The binder covers a largely helical face of a TetR family transcriptional regulator from Sandaracinus amylolyticus. Nonpolar side chains occupy the middle of this surface, and charged ones line its rim.

The target sequence is: MVEMLEASRDALVATATRAVDREPLQGAPSYSRDDLAQMVDGFLHVLRERADARSDDAYEFYIDTVIPGLVAQGSSPESIVHGTVAWCARVMVLATRGLPHPDDTVELDWLAAFFAGYVRDIANSAFRAARK

The starting binder, a 73-residue minibinder, is: MEEPLERFLRRFFRKAGMDEEVKYEIAKYLVETLKEEVEITEEDKEFIERILADFFGDSPRGEERAEEVMREL

Predicted complex (target, then binder):
Amino acid sequence: MVEMLEASRDALVATATRAVDREPLQGAPSYSRDDLAQMVDGFLHVLRERADARSDDAYEFYIDTVIPGLVAQGSSPESIVHGTVAWCARVMVLATRGLPHPDDTVELDWLAAFFAGYVRDIANSAFRAARK
Amino acid sequence: MEEPLERFLRRFFRKAGMDEEVKYEIAKYLVETLKEEVEITEEDKEFIERILADFFGDSPRGEERAEEVMREL
């Protein structure tokens, strides 16, 4: 699964670009295509670390540092959650329909479980940060 | 919708340690996004309604919130 998503990096960047063009995050800076590509690369790095069971460091940094930073910059937790949910759903659709050679039962189930925790952890972090 | 997406929805809504207003916003945005990406049949609506009923099940306003989300479909 992660290898297939890595191979589809350009499709992921296009997906992120369309999402930002359609519904920009409130209070967030304007993101260039290069900024979105770096965010996709960071997402793929988190996936790789979790899939290889090497480390949770990148995941925890994103939840505990990046998300509160977005709130501190003025992004609403609702906008952060909205963008995260939309991203996860679109990646699941892409993975289900478009990726070559999917092991669709095991790997898609893993990705679904990862996204469920990802949205929960981001939502809790964003709303906690906003209460400060 | 495709079976892997149904499994995703089931897992996504199974357990959430978050406020009821956060749960409502998550459900609303997920349904909105799926509607953009997937053709939703009447059978899919019945499936989603069951998922949302479980997701909001203990909430004092759970049925009302599930109905509000279902209106997007």

All structures and effects described here are computed, not measured, and real binding may differ.

The binder's first helix lays Leu5, Phe8 and Phe12 against target Met92, Val93, Ala112, Ala116 and Val119. Its second helix follows target Val85, Ala89 and Arg90. Each variant is compared with the parent sequence, the best design up to that point.

## R7H

With R7H, the binder is predicted to bind as before. In the first helix, Arg7's salt bridge to target Asp109 becomes a histidine hydrogen bond, which appears to serve equally well.

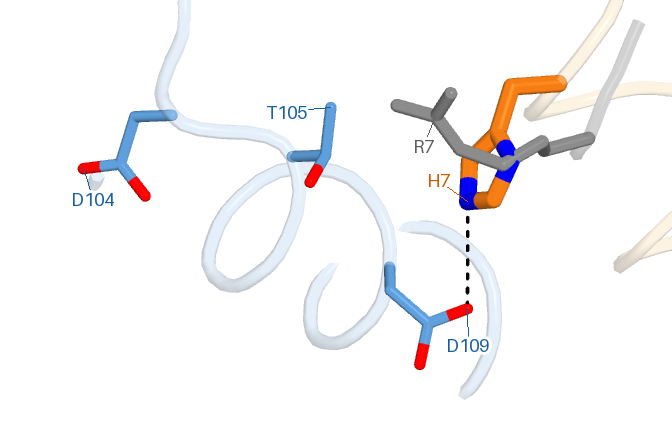
R7H beside target Asp104, Thr105 and Asp109, with the old side chain gray, the new one orange and target residues blue. Each close-up shows one of several predicted models, with close polar atoms joined by dashes; the text goes by what most predictions agree on, which may be fewer bonds.

## F8Y and D19W

The variant carrying F8Y and D19W is likely far weaker than the parent sequence. Binder Phe8 packs against target Met92 and Ala112, and loop residue Asp19 pairs with target Arg131, but the variant has no reliable placement. A buried hydroxyl or the lost charge pair could be responsible.

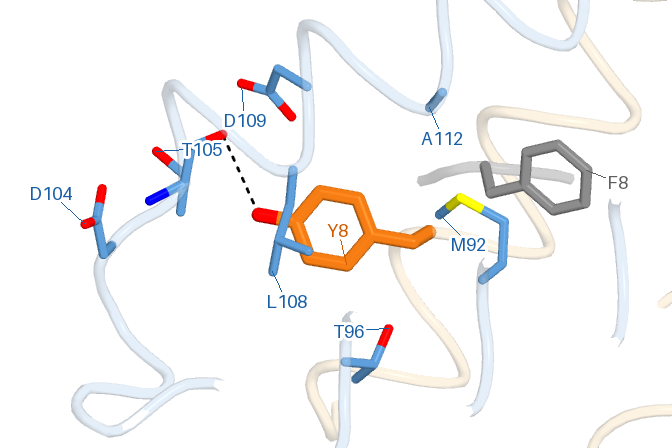
F8Y near target Met92, Leu108 and Ala112.

## F12E and E32D

Once F12E and E32D are in the sequence, predicted affinity falls sharply. No convincing complex forms. Binder Phe12 normally covers target Ala116 and Val119, where a carboxylate would be costly to bury. That seems a likelier cause than shortening binder Glu32 near target Glu23, though the mutations are not separated.

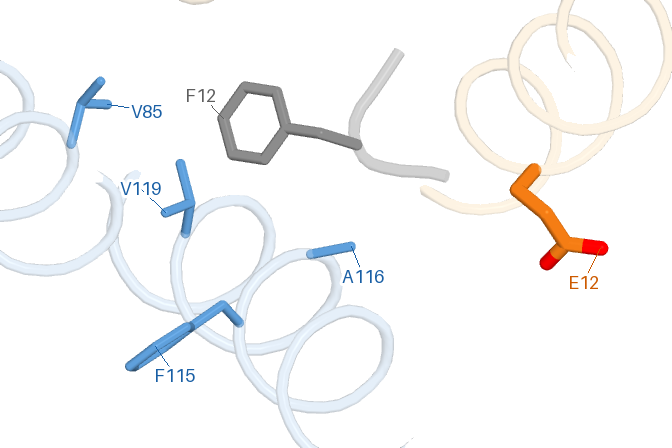
F12E near target Phe115, Ala116 and Val119, with the variant laid onto the earlier design's pose.

## R7H and R11L

Consider R7H with R11L, which leaves modelled binding about the same. Binder His7 again hydrogen-bonds to target Asp109, and Leu11 rests on target Ala112 as Arg11 does. The arginine's aliphatic stem may be all this contact requires.

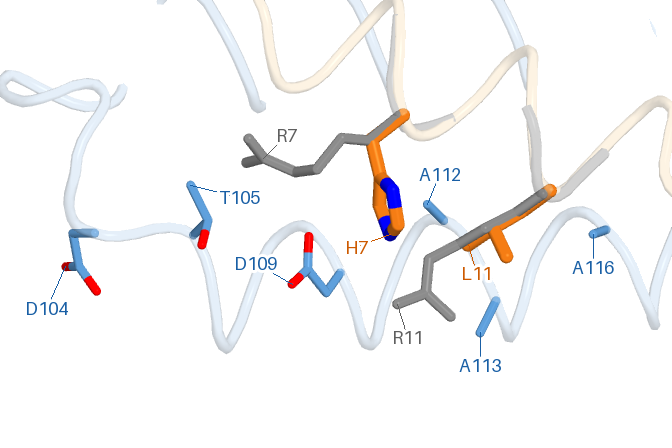
R11L and R7H near target Asp109 and Ala112.

## E6R

With E6R, the binder is expected to bind more readily. Neither side chain at this first-helix position holds a steady target contact, although binder Lys15 now packs against target Ala116. The contacts do not explain the gain well; altered charge or helix stability may contribute. E6R enters the parent sequence.

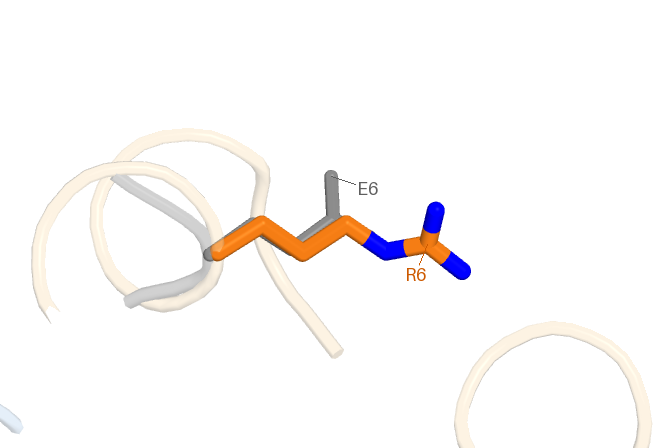
E6R, with no target residue close enough to be drawn.

## E32Y

The E32Y variant is likely on par with its parent. In the second helix, Glu32 grazes target His82, whereas tyrosine grazes target Glu23. Binder Glu25 gains a hydrogen bond to His82, without evident benefit.

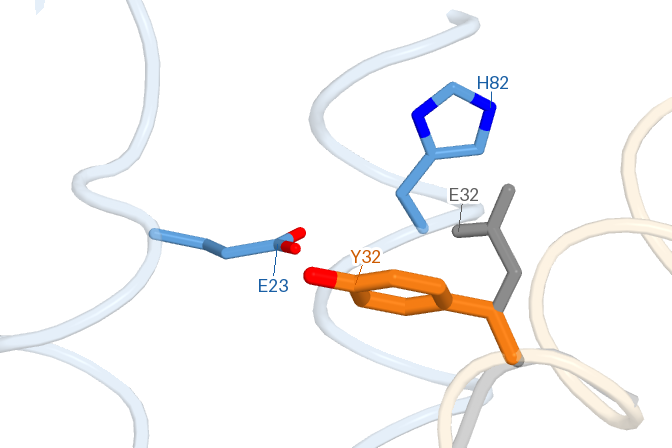
E32Y near target Glu23 and His82.

## L5I

Once L5I is introduced, predicted affinity is essentially unchanged. Isoleucine keeps this first-helix position on target Val93 and Thr96 but gives up Met92. Binder Phe8 meanwhile reaches target Phe115, perhaps compensating.

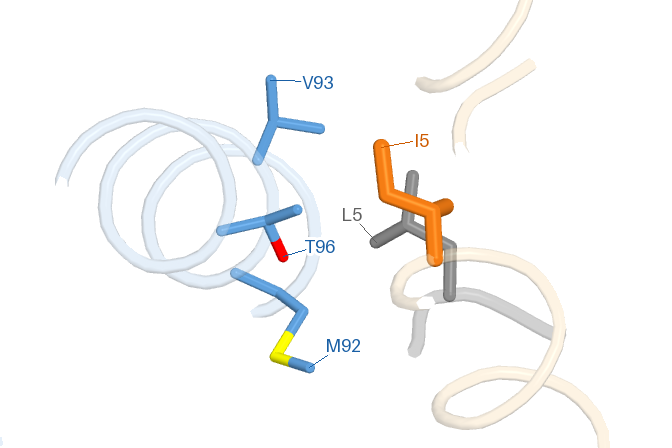
L5I beside target Met92, Val93 and Thr96.

## E37M

E37M, late in the second helix, has little effect on computed binding. Methionine forfeits the salt bridge to target Arg90 while retaining packing on Arg90 and Val93 and a backbone hydrogen bond to Arg97. New contacts with target His82 may offset the lost charge.

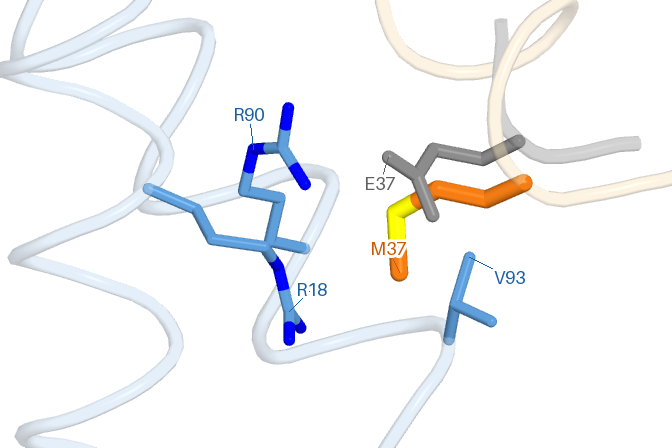
E37M near target Arg18, Arg90 and Val93.

## I26W

With I26W, the binder is predicted to bind less readily. Tryptophan meets the same target residues as Ile26, Val85 and Val119, yet binder Leu5 leaves target Met92 and binder Arg7 loses its salt bridge. A large ring on the second helix plausibly pushes the binder out of position.

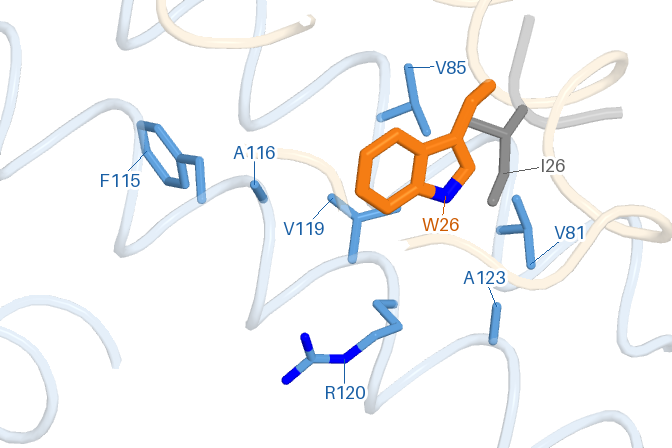
I26W among target Val81, Val85, Val119 and Ala123.

## V38Y

The V38Y variant is likely weaker than the parent sequence. Val38, in the loop after the second helix, touches target Val93 and Arg97; tyrosine keeps only Val93. The binder's Arg7 salt bridge also disappears, suggesting that the ring disturbs the wider fit.

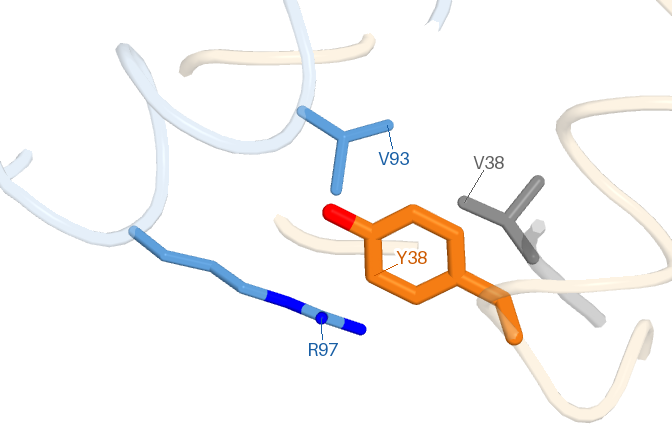
V38Y beside target Val93 and Arg97.

## I26F and T33S

Once I26F and T33S are present, expected affinity is lower. Binder Phe26 still contacts target Val85 and Val119. In the same helix, Thr33 packs on target Ala86, Ala89 and Arg90, while serine reaches only Ala86. Either added bulk or the missing methyl group could account for the decline.

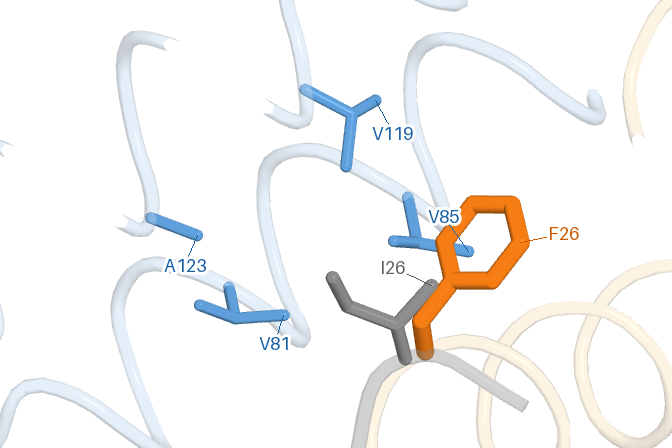
I26F near target Val81, Val85, Val119 and Ala123.

## E32L

Consider E32L, which leaves predicted binding much as it was. Leucine has no lasting target contact, and Glu32 only brushes target His82. As with tyrosine, the position appears too peripheral to matter much.

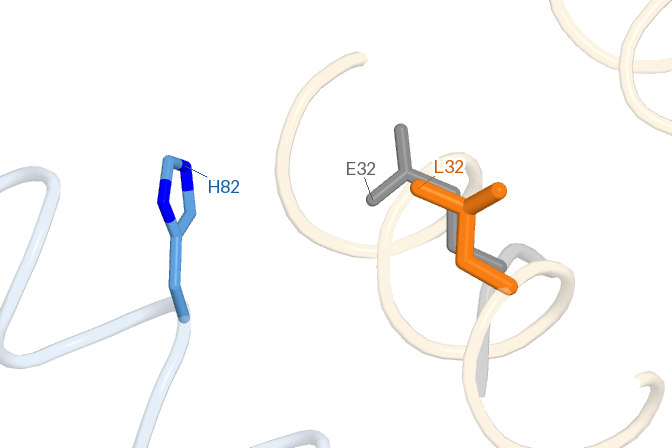
E32L near target His82.

## E36W

With E36W, the modelled binder holds the target about as well as before. Glu36, on the second helix, forms salt bridges with target Arg22 and Arg90, whereas tryptophan merely skims Arg22. Such rim charge pairs may earn little because water competes for them.

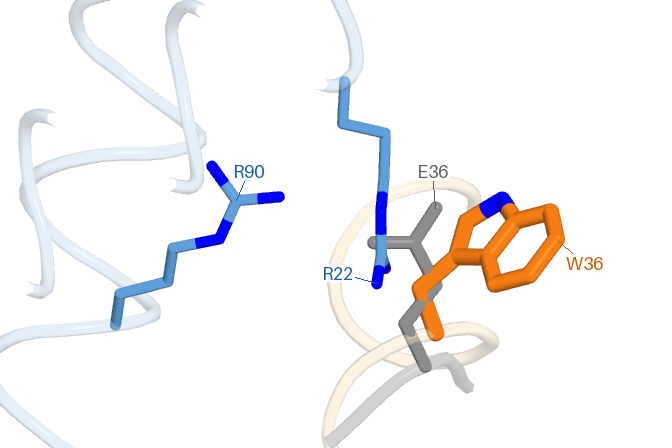
E36W beside target Arg22 and Arg90.

## Y29I and T33F

The variant with Y29I and T33F is likely a looser binder. Ile29 preserves the tyrosine's contacts with target Val81, His82 and Val85. Phe33 trades target Ala86 for Val93, and binder Glu36 and Glu37 each lose a contact with target Arg90. Crowding at position 33 is plausible, but Y29I may contribute.

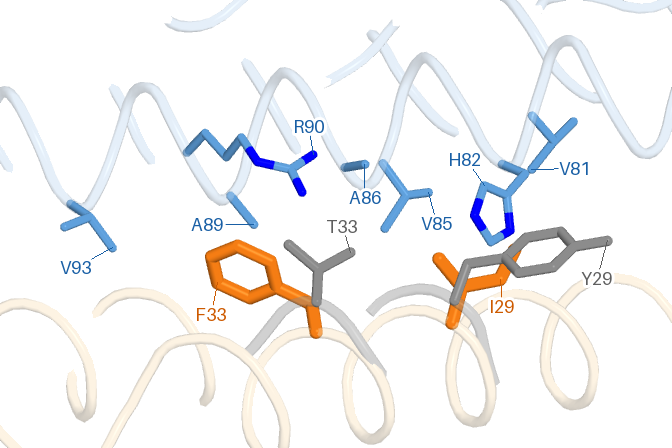
Y29I and T33F along target His82, Val85, Ala89 and Arg90.

## A16L

Once A16L is in the sequence, predicted affinity rises. Ala16, in the loop between the two helices, scarcely reaches target Arg120. Leucine packs onto target Ala116 and Val119, apparently covering nonpolar surface that alanine leaves unused. A16L is carried forward.

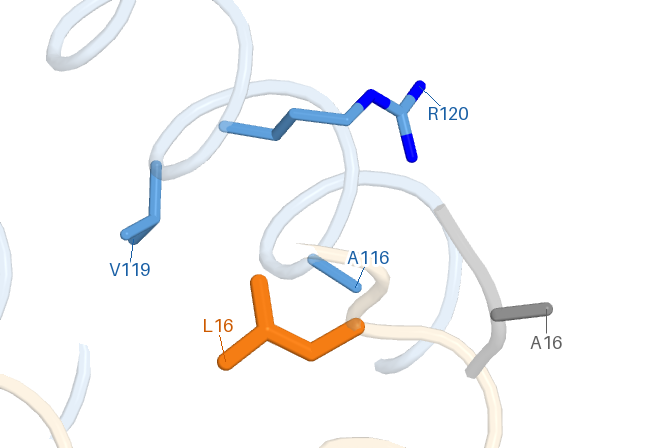
A16L near target Ala116, Val119 and Arg120, with the old binder laid onto the new pose.

## F8I

Consider F8I, which improves computed binding. Isoleucine keeps target Met92, Leu111 and Ala112, releases Leu108 and Phe115, and adds Thr96. Binder Pro4 gains target Pro102 and Leu108, so the smaller side chain may let the first helix settle better. F8I joins the parent sequence.

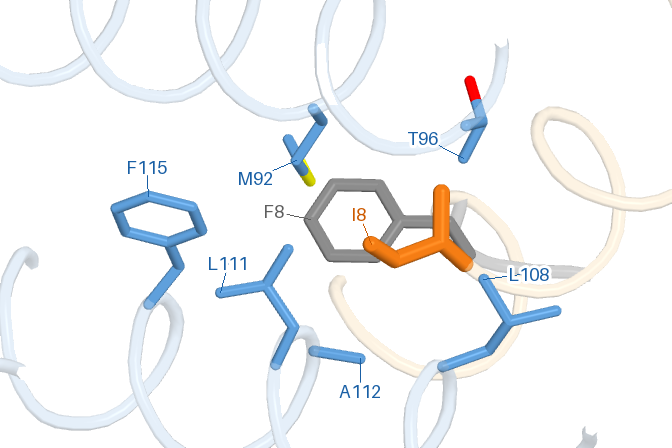
F8I among target Met92, Thr96, Leu111 and Ala112.

## G17N and L30F

With G17N and L30F, the binder is expected to bind more readily. Loop residue Asn17, like glycine, hardly contacts target Arg120. On the second helix, Phe30 extends the leucine's contact with target Val85 to Ala89 and Met92, while binder Met18 gains target Ala123. This variant alone cannot apportion the credit, and both mutations are kept.

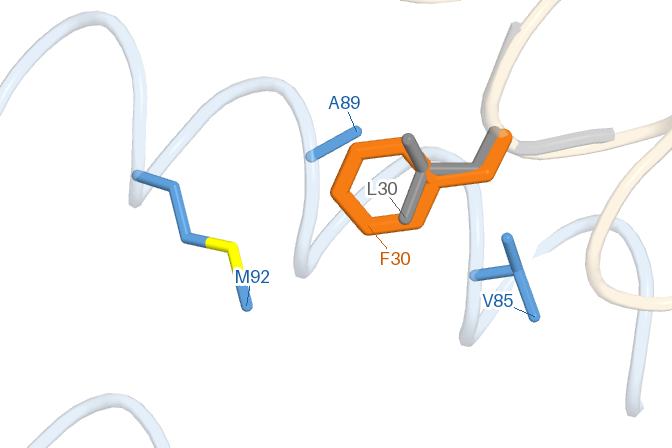
L30F against target Val85, Ala89 and Met92.

## F30A

The F30A variant is likely on par with its parent. Alanine loses target Ala89 and Met92 and only grazes Val85. The ring therefore seems dispensable, and the preceding gain may owe something to Asn17, although G17N is never tried alone. The parent sequence retains Phe30.

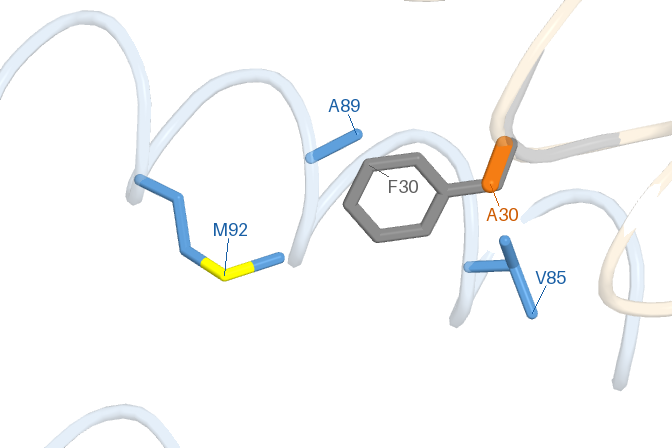
F30A near target Val85, Ala89 and Met92.

## T33Y

Once T33Y is introduced, predicted affinity is lower. Tyrosine hydrogen-bonds to target Glu23 and His82 but loses the threonine's packing on Ala89, and binder Glu32 loses its hydrogen bond to His82. The new bonds apparently do not repay the loss of a compact fit.

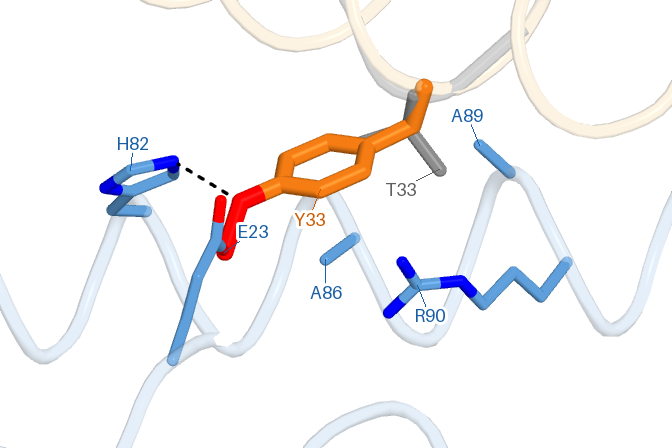
T33Y near target Glu23, His82, Ala86 and Arg90.

## The resulting design

The best design carries E6R, F8I, A16L, G17N and L30F. It is predicted to bind far better than the starting binder, with a confidently modelled interface.

Its sequence is: MEEPLRRILRRFFRKLNMDEEVKYEIAKYFVETLKEEVEITEEDKEFIERILADFFGDSPRGEERAEEVMREL

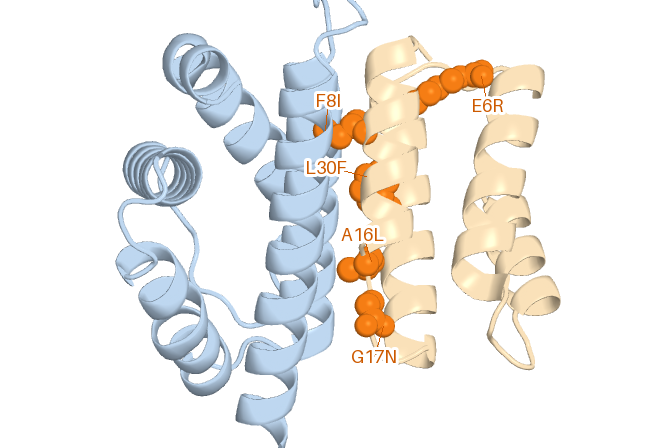
The whole final complex, with the target pale blue, the binder pale orange and side chains that differ from the start as orange spheres.

## What the target asks of a binder

The predictions favor closely fitted nonpolar side chains across target Val85, Met92, Val93, Ala112, Ala116 and Val119. On the binder, that means leucine or isoleucine at position 5, isoleucine at 8, leucine at 16 and isoleucine at 26, with Phe12 retained. Compact Thr33 and Val38 suit the edge near target Ala89 and Arg97. Arg6 is favored without a direct contact, and Asn17 is favored in a pairing with Phe30, whose ring can be given up.

Binder positions 7, 11, 32, 36 and 37 tolerate the substitutions tried, even at the cost of a salt bridge. The predictions argue against aromatic rings at 26, 33 and 38 and, less certainly because those mutations come in pairs, against a hydroxyl at 8 or a charge at 12.